Minibinder design against ribosomal protein S20

This site asks a binder to cover nonpolar side chains while accommodating the positive charges around them. The target, ribosomal protein S20 from a marine sediment metagenome, presents a helical face of alanine, valine and leucine edged with arginine and lysine, beside a loop rich in phenylalanine and proline. All structures and binding outcomes here are computed predictions, not laboratory measurements.

Target sequence: MARRRRTIFFPPKSPRLARAISITSPEQFRKSISRVRKLKGISSTTKKRALVLAKNRAAAQLKRKTLSTGERRQFTAITKIKIPKL

Starting binder sequence: MSLEENVKDAGVILFKNAILVAEMRAEEDPSRADEYKAQKKRLKRLKKRVYSLSASELLRIVRRRAEEAEGEEAELYRHILSELEDVLQ

Co-folded model of the target and the binder:
Amino acid sequence: MARRRRTIFFPPKSPRLARAISITSPEQFRKSISRVRKLKGISSTTKKRALVLAKNRAAAQLKRKTLSTGERRQFTAITKIKIPKL
Amino acid sequence: MSLEENVKDAGVILFKNAILVAEMRAEEDPSRADEYKAQKKRLKRLKKRVYSLSASELLRIVRRRAEEAEGEEAELYRHILSELEDVLQ
């Protein structure tokens, strides 16, 4: 079965959040925090949960057997990025 | 370190995420809040058992729930199953 990285765990009723968040690199995750902070009409709680979901996805990736050293370094860095008050 | 441990560790993380999703869905759709609370409870109960199960038993339970649950809940378990299978490979 092909590896799946789709985001059915992001809020299914908020495509704005899904589009704003990326875990492809620590830099992209930091940019995601900035983009999410700027979204209007979404509660602080929902914004925080969406970013926590993404961090947890990165943490789950670290459990894969076949992860490269570079990938491991990048996901580890993402798990250490603190989510600020939104 | 072992494949067994990695599957169980991933399972706990994925169940935490599924619980978050259920909470967010309850906020987005209060008319179904009792449904989402029940889904969350089922996830919490399984999460508590993860390390008392073998990886094989855990996968079997998740697969069964993905087949038996309805709608959005089935989708959560299908996603968890897919991610756990990726840990194995």

The 89-residue binder starts with helix 1 lying along the target from Thr46 to Lys63, while helix 4 reaches target Phe9 and Arg57. Each step mutates the working design, meaning the best so far, and is compared with it.

1. Q89E against the working design is a tie in predicted binding. The binder's terminal Gln89 only brushes target Thr66, whereas Glu89 forms a salt bridge with target Arg64. An ion pair at a chain end may be too exposed or mobile to add much, and the mutation is not kept.

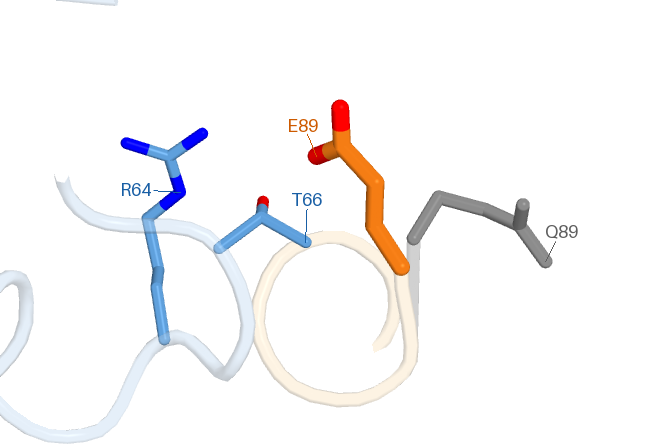
Q89E near target Arg64 and Thr66, with the old side chain gray, the new one orange and target residues blue. Dashes in these pictures mark polar contacts in a single prediction; the text counts only contacts that most of the models share.

2. The binding outlook for A18L is likely neutral. In binder helix 1, Ala18 grazes target Phe9, and Leu18 finds no lasting target contact. The extra bulk appears to be tolerated without being used, so alanine stays.

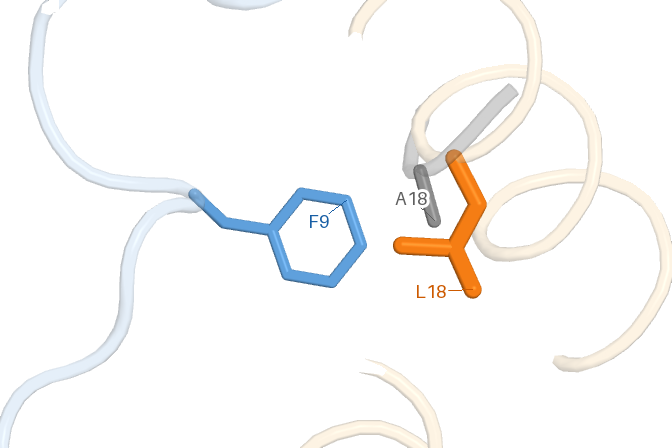
A18L beside target Phe9.

3. E23K with E85P yields a binder predicted to grip the target about as firmly as the working design. In helix 1, position 23 trades its salt bridge with target Arg49 for a close like charge, though it still rests against that residue. Pro85 in helix 4 gains contact with target Lys63. A gain may offset a loss, or both may matter little; neither mutation is kept.

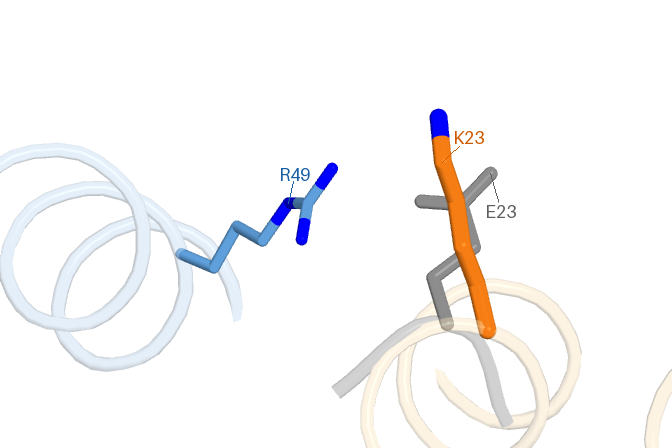
E23K beside target Arg49.

4. With D9Q and K41R, predicted binding improves. In helix 1, Gln9 keeps the packing of Asp9 against target Lys63 but replaces the salt bridge with a hydrogen bond. Position 41, in helix 2, has no stable target contact before or after. A neutral partner for Lys63 seems acceptable, but the credit cannot be divided. Both mutations carry forward.

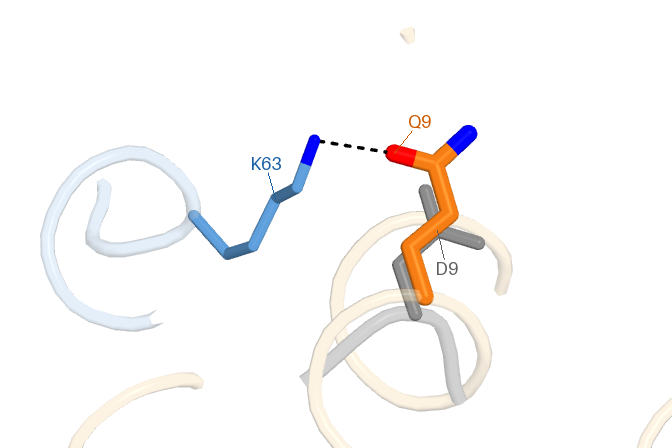
D9Q beside target Lys63.

5. The predicted consequence of I80F is greatly weakened binding. Ile80 in helix 4 lies against target Phe9, while Phe80 loses that contact, and binder Asn17 loses its hydrogen bond to the backbone of target Leu53. The larger ring may disturb how the binder's helices sit together. Isoleucine stays.

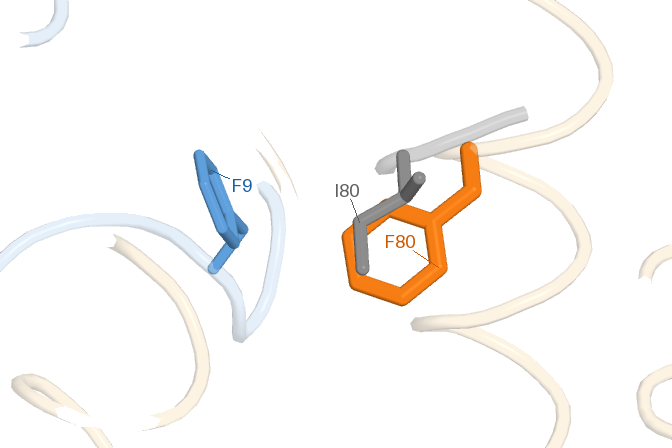
I80F with target Phe9.

6. I13M against the working design gives a large predicted advantage to the working design. Ile13 in helix 1 covers target Asn56, Ala59 and Ala60, whereas Met13 retains only the alanines. A compact, branched side chain probably fits this shallow surface better than a flexible one.

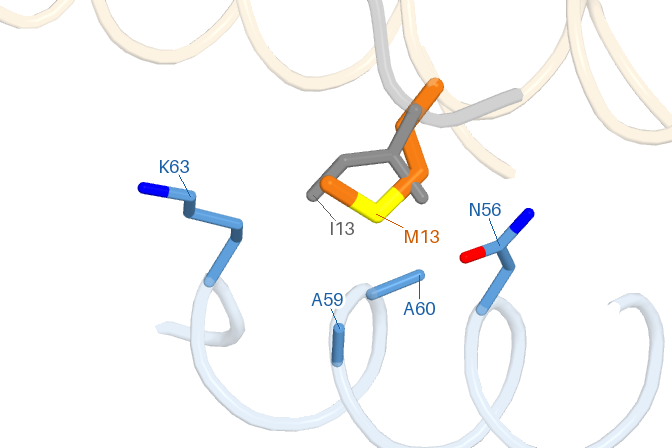
I13M among target Asn56, Ala59, Ala60 and Lys63.

7. For A18F with D86A, the predicted binding outlook is strongly negative. Beforehand, Ala18 in helix 1 and Asp86 in helix 4 only skim target Phe9 and Arg64, respectively. The variant cannot be placed reliably on the target, so contacts cannot explain the loss or assign it to either mutation. Both are dropped.

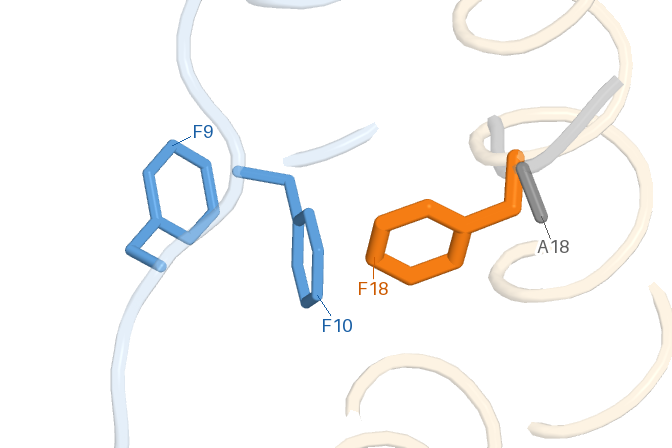
A18F with target Phe9 and Phe10.

8. M1Q yields a binder expected to hold the target more firmly. Neither Met1 nor Gln1, at the binder's amino terminus, makes a persistent target contact. Binder Asn6 gains packing against target Lys63, but the contacts offer no direct explanation for the improvement. Gln1 joins the working design.

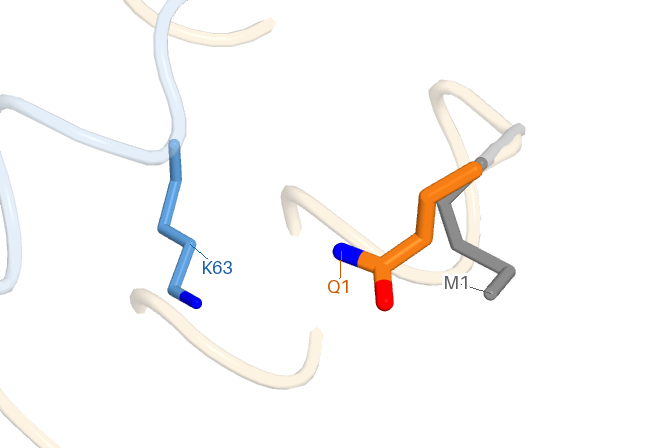
M1Q with target Lys63.

9. With N17D, predicted binding suffers badly. Asn17 in helix 1 hydrogen-bonds to target Asn56 and the backbone of Leu53. Asp17 still touches both and gains a salt bridge with target Arg57, but loses those hydrogen bonds. An amide can donate to a backbone carbonyl while a carboxylate cannot, which probably explains the cost. Asparagine stays.

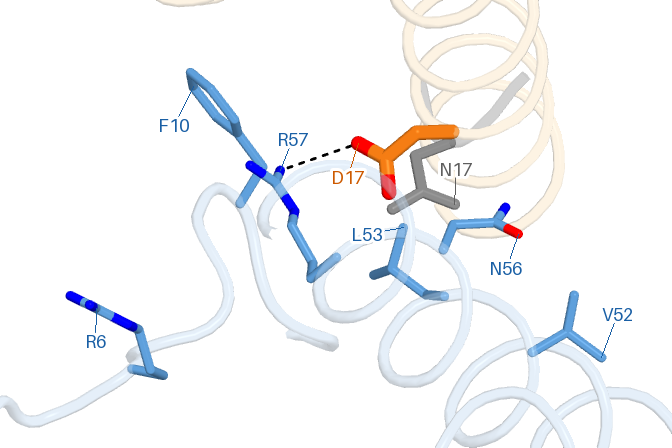
N17D with nearby target residues including Leu53, Asn56 and Arg57.

10. The computed consequence of N6K with E23R, both in helix 1, is much weaker binding. Asn6 rests against target Lys63 and hydrogen-bonds to its backbone, whereas Lys6 hardly reaches it. Arg23 replaces the salt bridge to target Arg49 with a like charge. The tie with Lys23 in step 3 casts suspicion on N6K, but neither step isolates a mutation. Both are discarded.

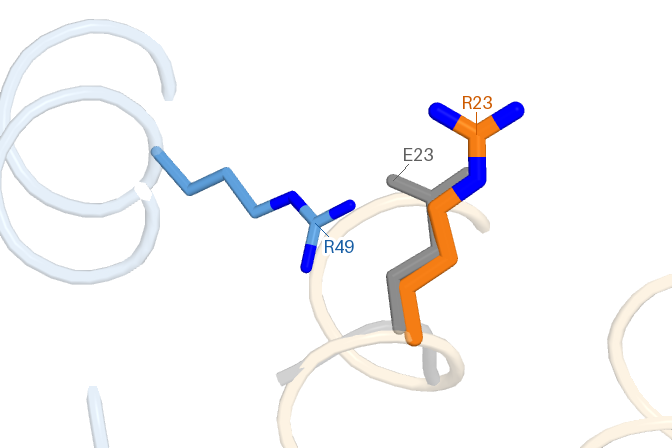
E23R beside target Arg49.

11. Between E27R and the working design, predicted binding heavily favors the working design. Glu27 in helix 1 hydrogen-bonds to target Ser43 and Thr46. Arg27 loses these bonds and brings positive charge close to target Arg49, while binder Leu20 and Glu23 lose their packing against that arginine. Repulsion and lost hydrogen bonds plausibly loosen this end of the helix.

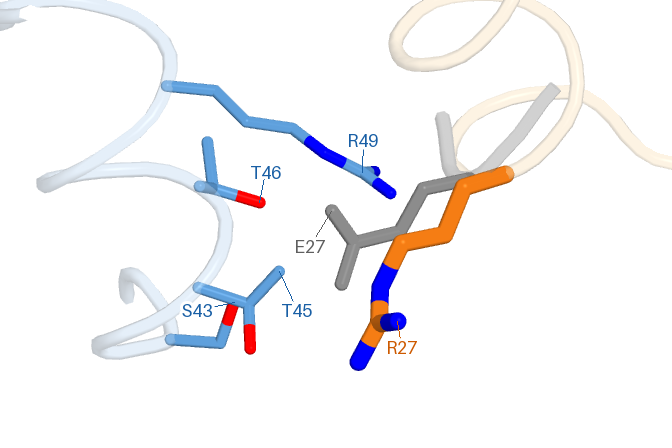
E27R with target Ser43, Thr45, Thr46 and Arg49.

12. The modelled binding outlook for M24L is sharply negative. Met24 in helix 1 spans target Pro12, Arg49, Ala50 and Leu53, while Leu24 meets only Thr46 and Arg49. Methionine's longer, unbranched chain seems to bridge the target's loop and helix in a way leucine cannot, and it is retained.

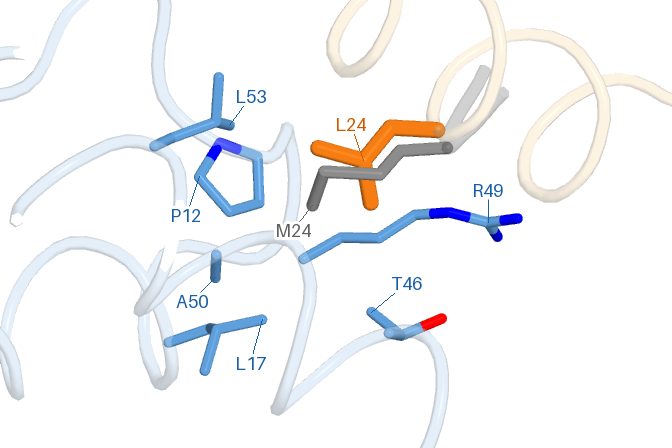
M24L with target residues including Pro12, Thr46, Arg49, Ala50 and Leu53.

13. E27H with H79I yields a binder predicted to grip less firmly. His27 in helix 1 gives up the hydrogen bonds to target Ser43 and Thr46, while Ile79 in helix 4 preserves histidine's contact with target Phe10. Given step 11, position 27 is the likelier cause, though H79I is not tested alone. Neither is kept.

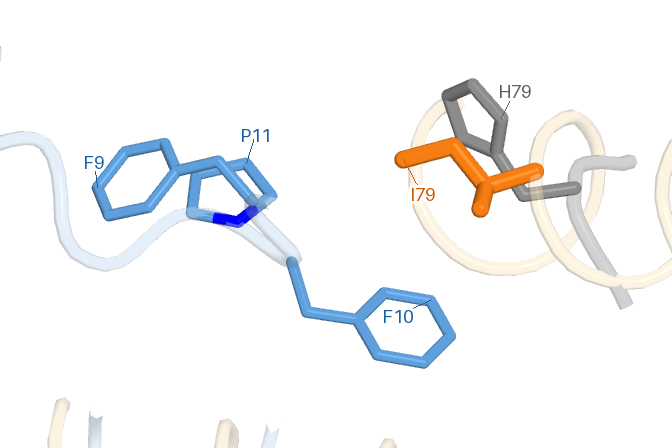
H79I beside target Phe9, Phe10 and Pro11.

14. With I80V, predicted binding is essentially unaffected. Ile80 in helix 4 has no consistent target contact in the current working design, and neither does Val80. Together with step 5, this suggests that the position tolerates a small trim better than an added ring. The working design is unchanged.

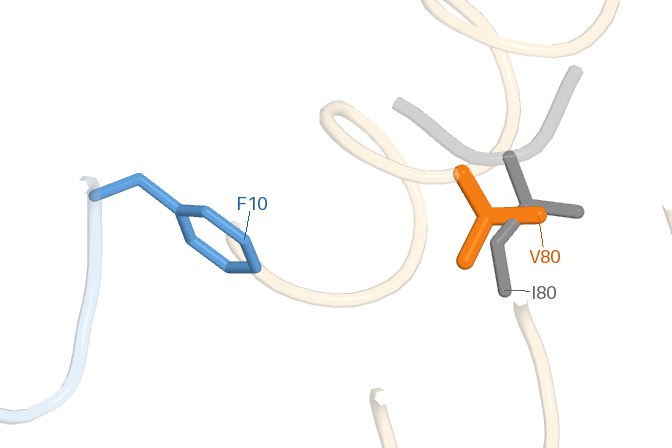
I80V with target Phe10.

15. The expected consequence of E28A is strengthened binding. At the end of helix 1, Ala28 lies against target Lys13, as Glu28 does without forming a salt bridge. Binder Leu14 moves from target Ala60 to Phe9, binder Asn17 also meets Phe9, and binder Met24 reaches target Pro11. Binder Arg25 no longer crowds the like-charged Lys13. The smaller side chain may let the target loop settle more closely, and it carries forward.

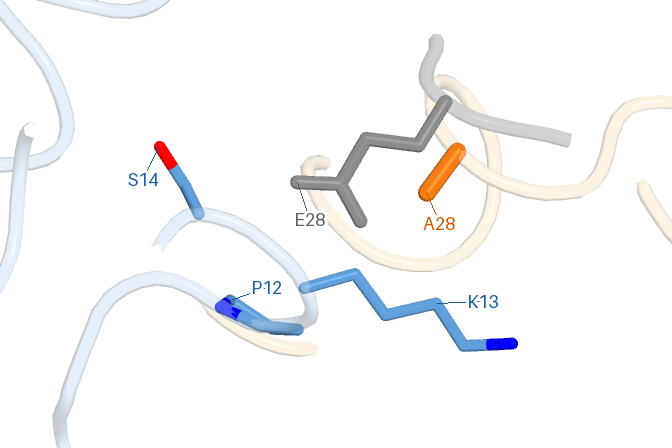
E28A beside target Pro12, Lys13 and Ser14.

16. L14V against the working design leaves the predicted advantage with the working design. Leu14 in helix 1 contacts target Phe9, whereas Val14 merely brushes target Ala60. Binder Met24 and Leu76 also lose target Pro11 and Ile8, respectively. Valine is probably too short to support the loop, and a salt bridge gained between binder Glu83 and target Arg57 does not appear to compensate.

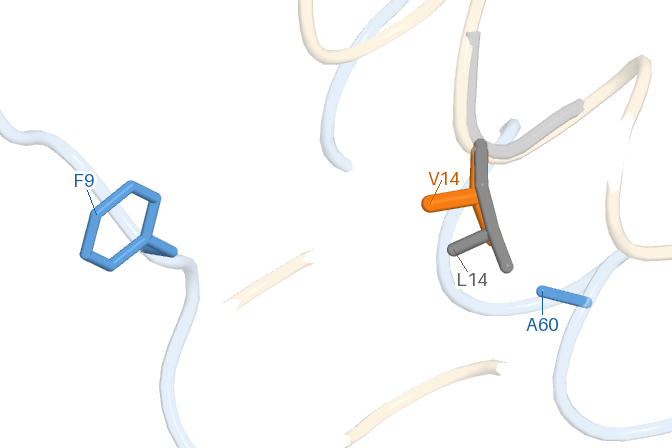
L14V with target Phe9 and Ala60.

17. For A18H, the predicted binding outlook is very unfavorable. His18 in helix 1 loses alanine's glancing contact with target Phe9. Binder Leu14 and Asn17 also lose Phe9, and binder Met24 loses target Pro12. Since leucine is tolerated here in step 2, ring shape or polarity is a likelier problem than size alone. Alanine stays.

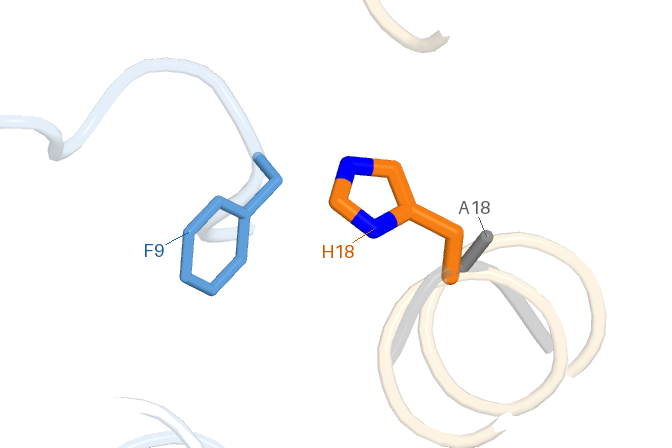
A18H beside target Phe9.

The best design overall carries M1Q, D9Q, E28A and K41R. It is predicted to bind far better than the starting design, and its interface is modelled with confidence.

Final binder sequence: QSLEENVKQAGVILFKNAILVAEMRAEADPSRADEYKAQKRRLKRLKKRVYSLSASELLRIVRRRAEEAEGEEAELYRHILSELEDVLQ

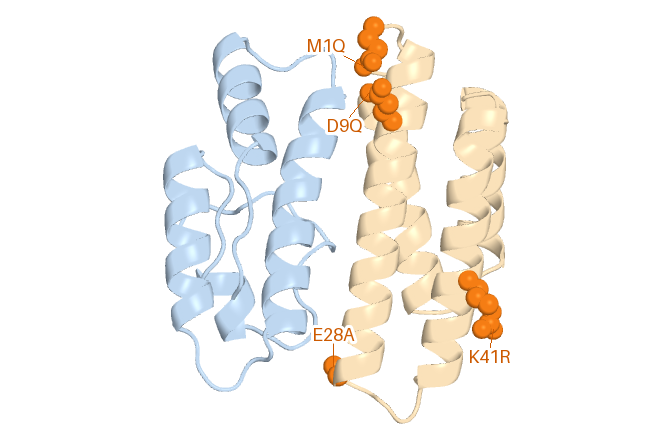
The final complex, with the target pale blue, the binder pale orange and side chains that differ from the start as orange spheres.

The predictions favor a binder whose helix 1 joins the target's helix and loop through closely fitted nonpolar side chains. Branched Ile13 covers target Ala59 and Ala60, Leu14 reaches target Phe9, and flexible Met24 stretches from target Pro11 and Pro12 to Arg49 and Ala50. Binder Leu20 and Val21, both untested, complete this face around target Leu53. Helix 4 adds Glu75, Leu76 and His79 against the loop, and Val87 against target Lys63.

Among polar positions, the predictions favor an amide at binder position 17 for target Asn56 and the Leu53 backbone, and glutamate at 27 near target Thr46 and Arg49. Evidence for binder Asn6, Gln9 and Glu23 is less direct, because they change only in paired mutations. Alanine suits position 28, beside the target loop. The predictions argue against rings at binder positions 18 and 80, positive charge at 27, and trading the hydrogen bonds of Asn17 for a salt bridge. Even conservative nonpolar swaps at 13, 14 and 24 carry a predicted cost, so shape appears to matter there as well as hydrophobicity.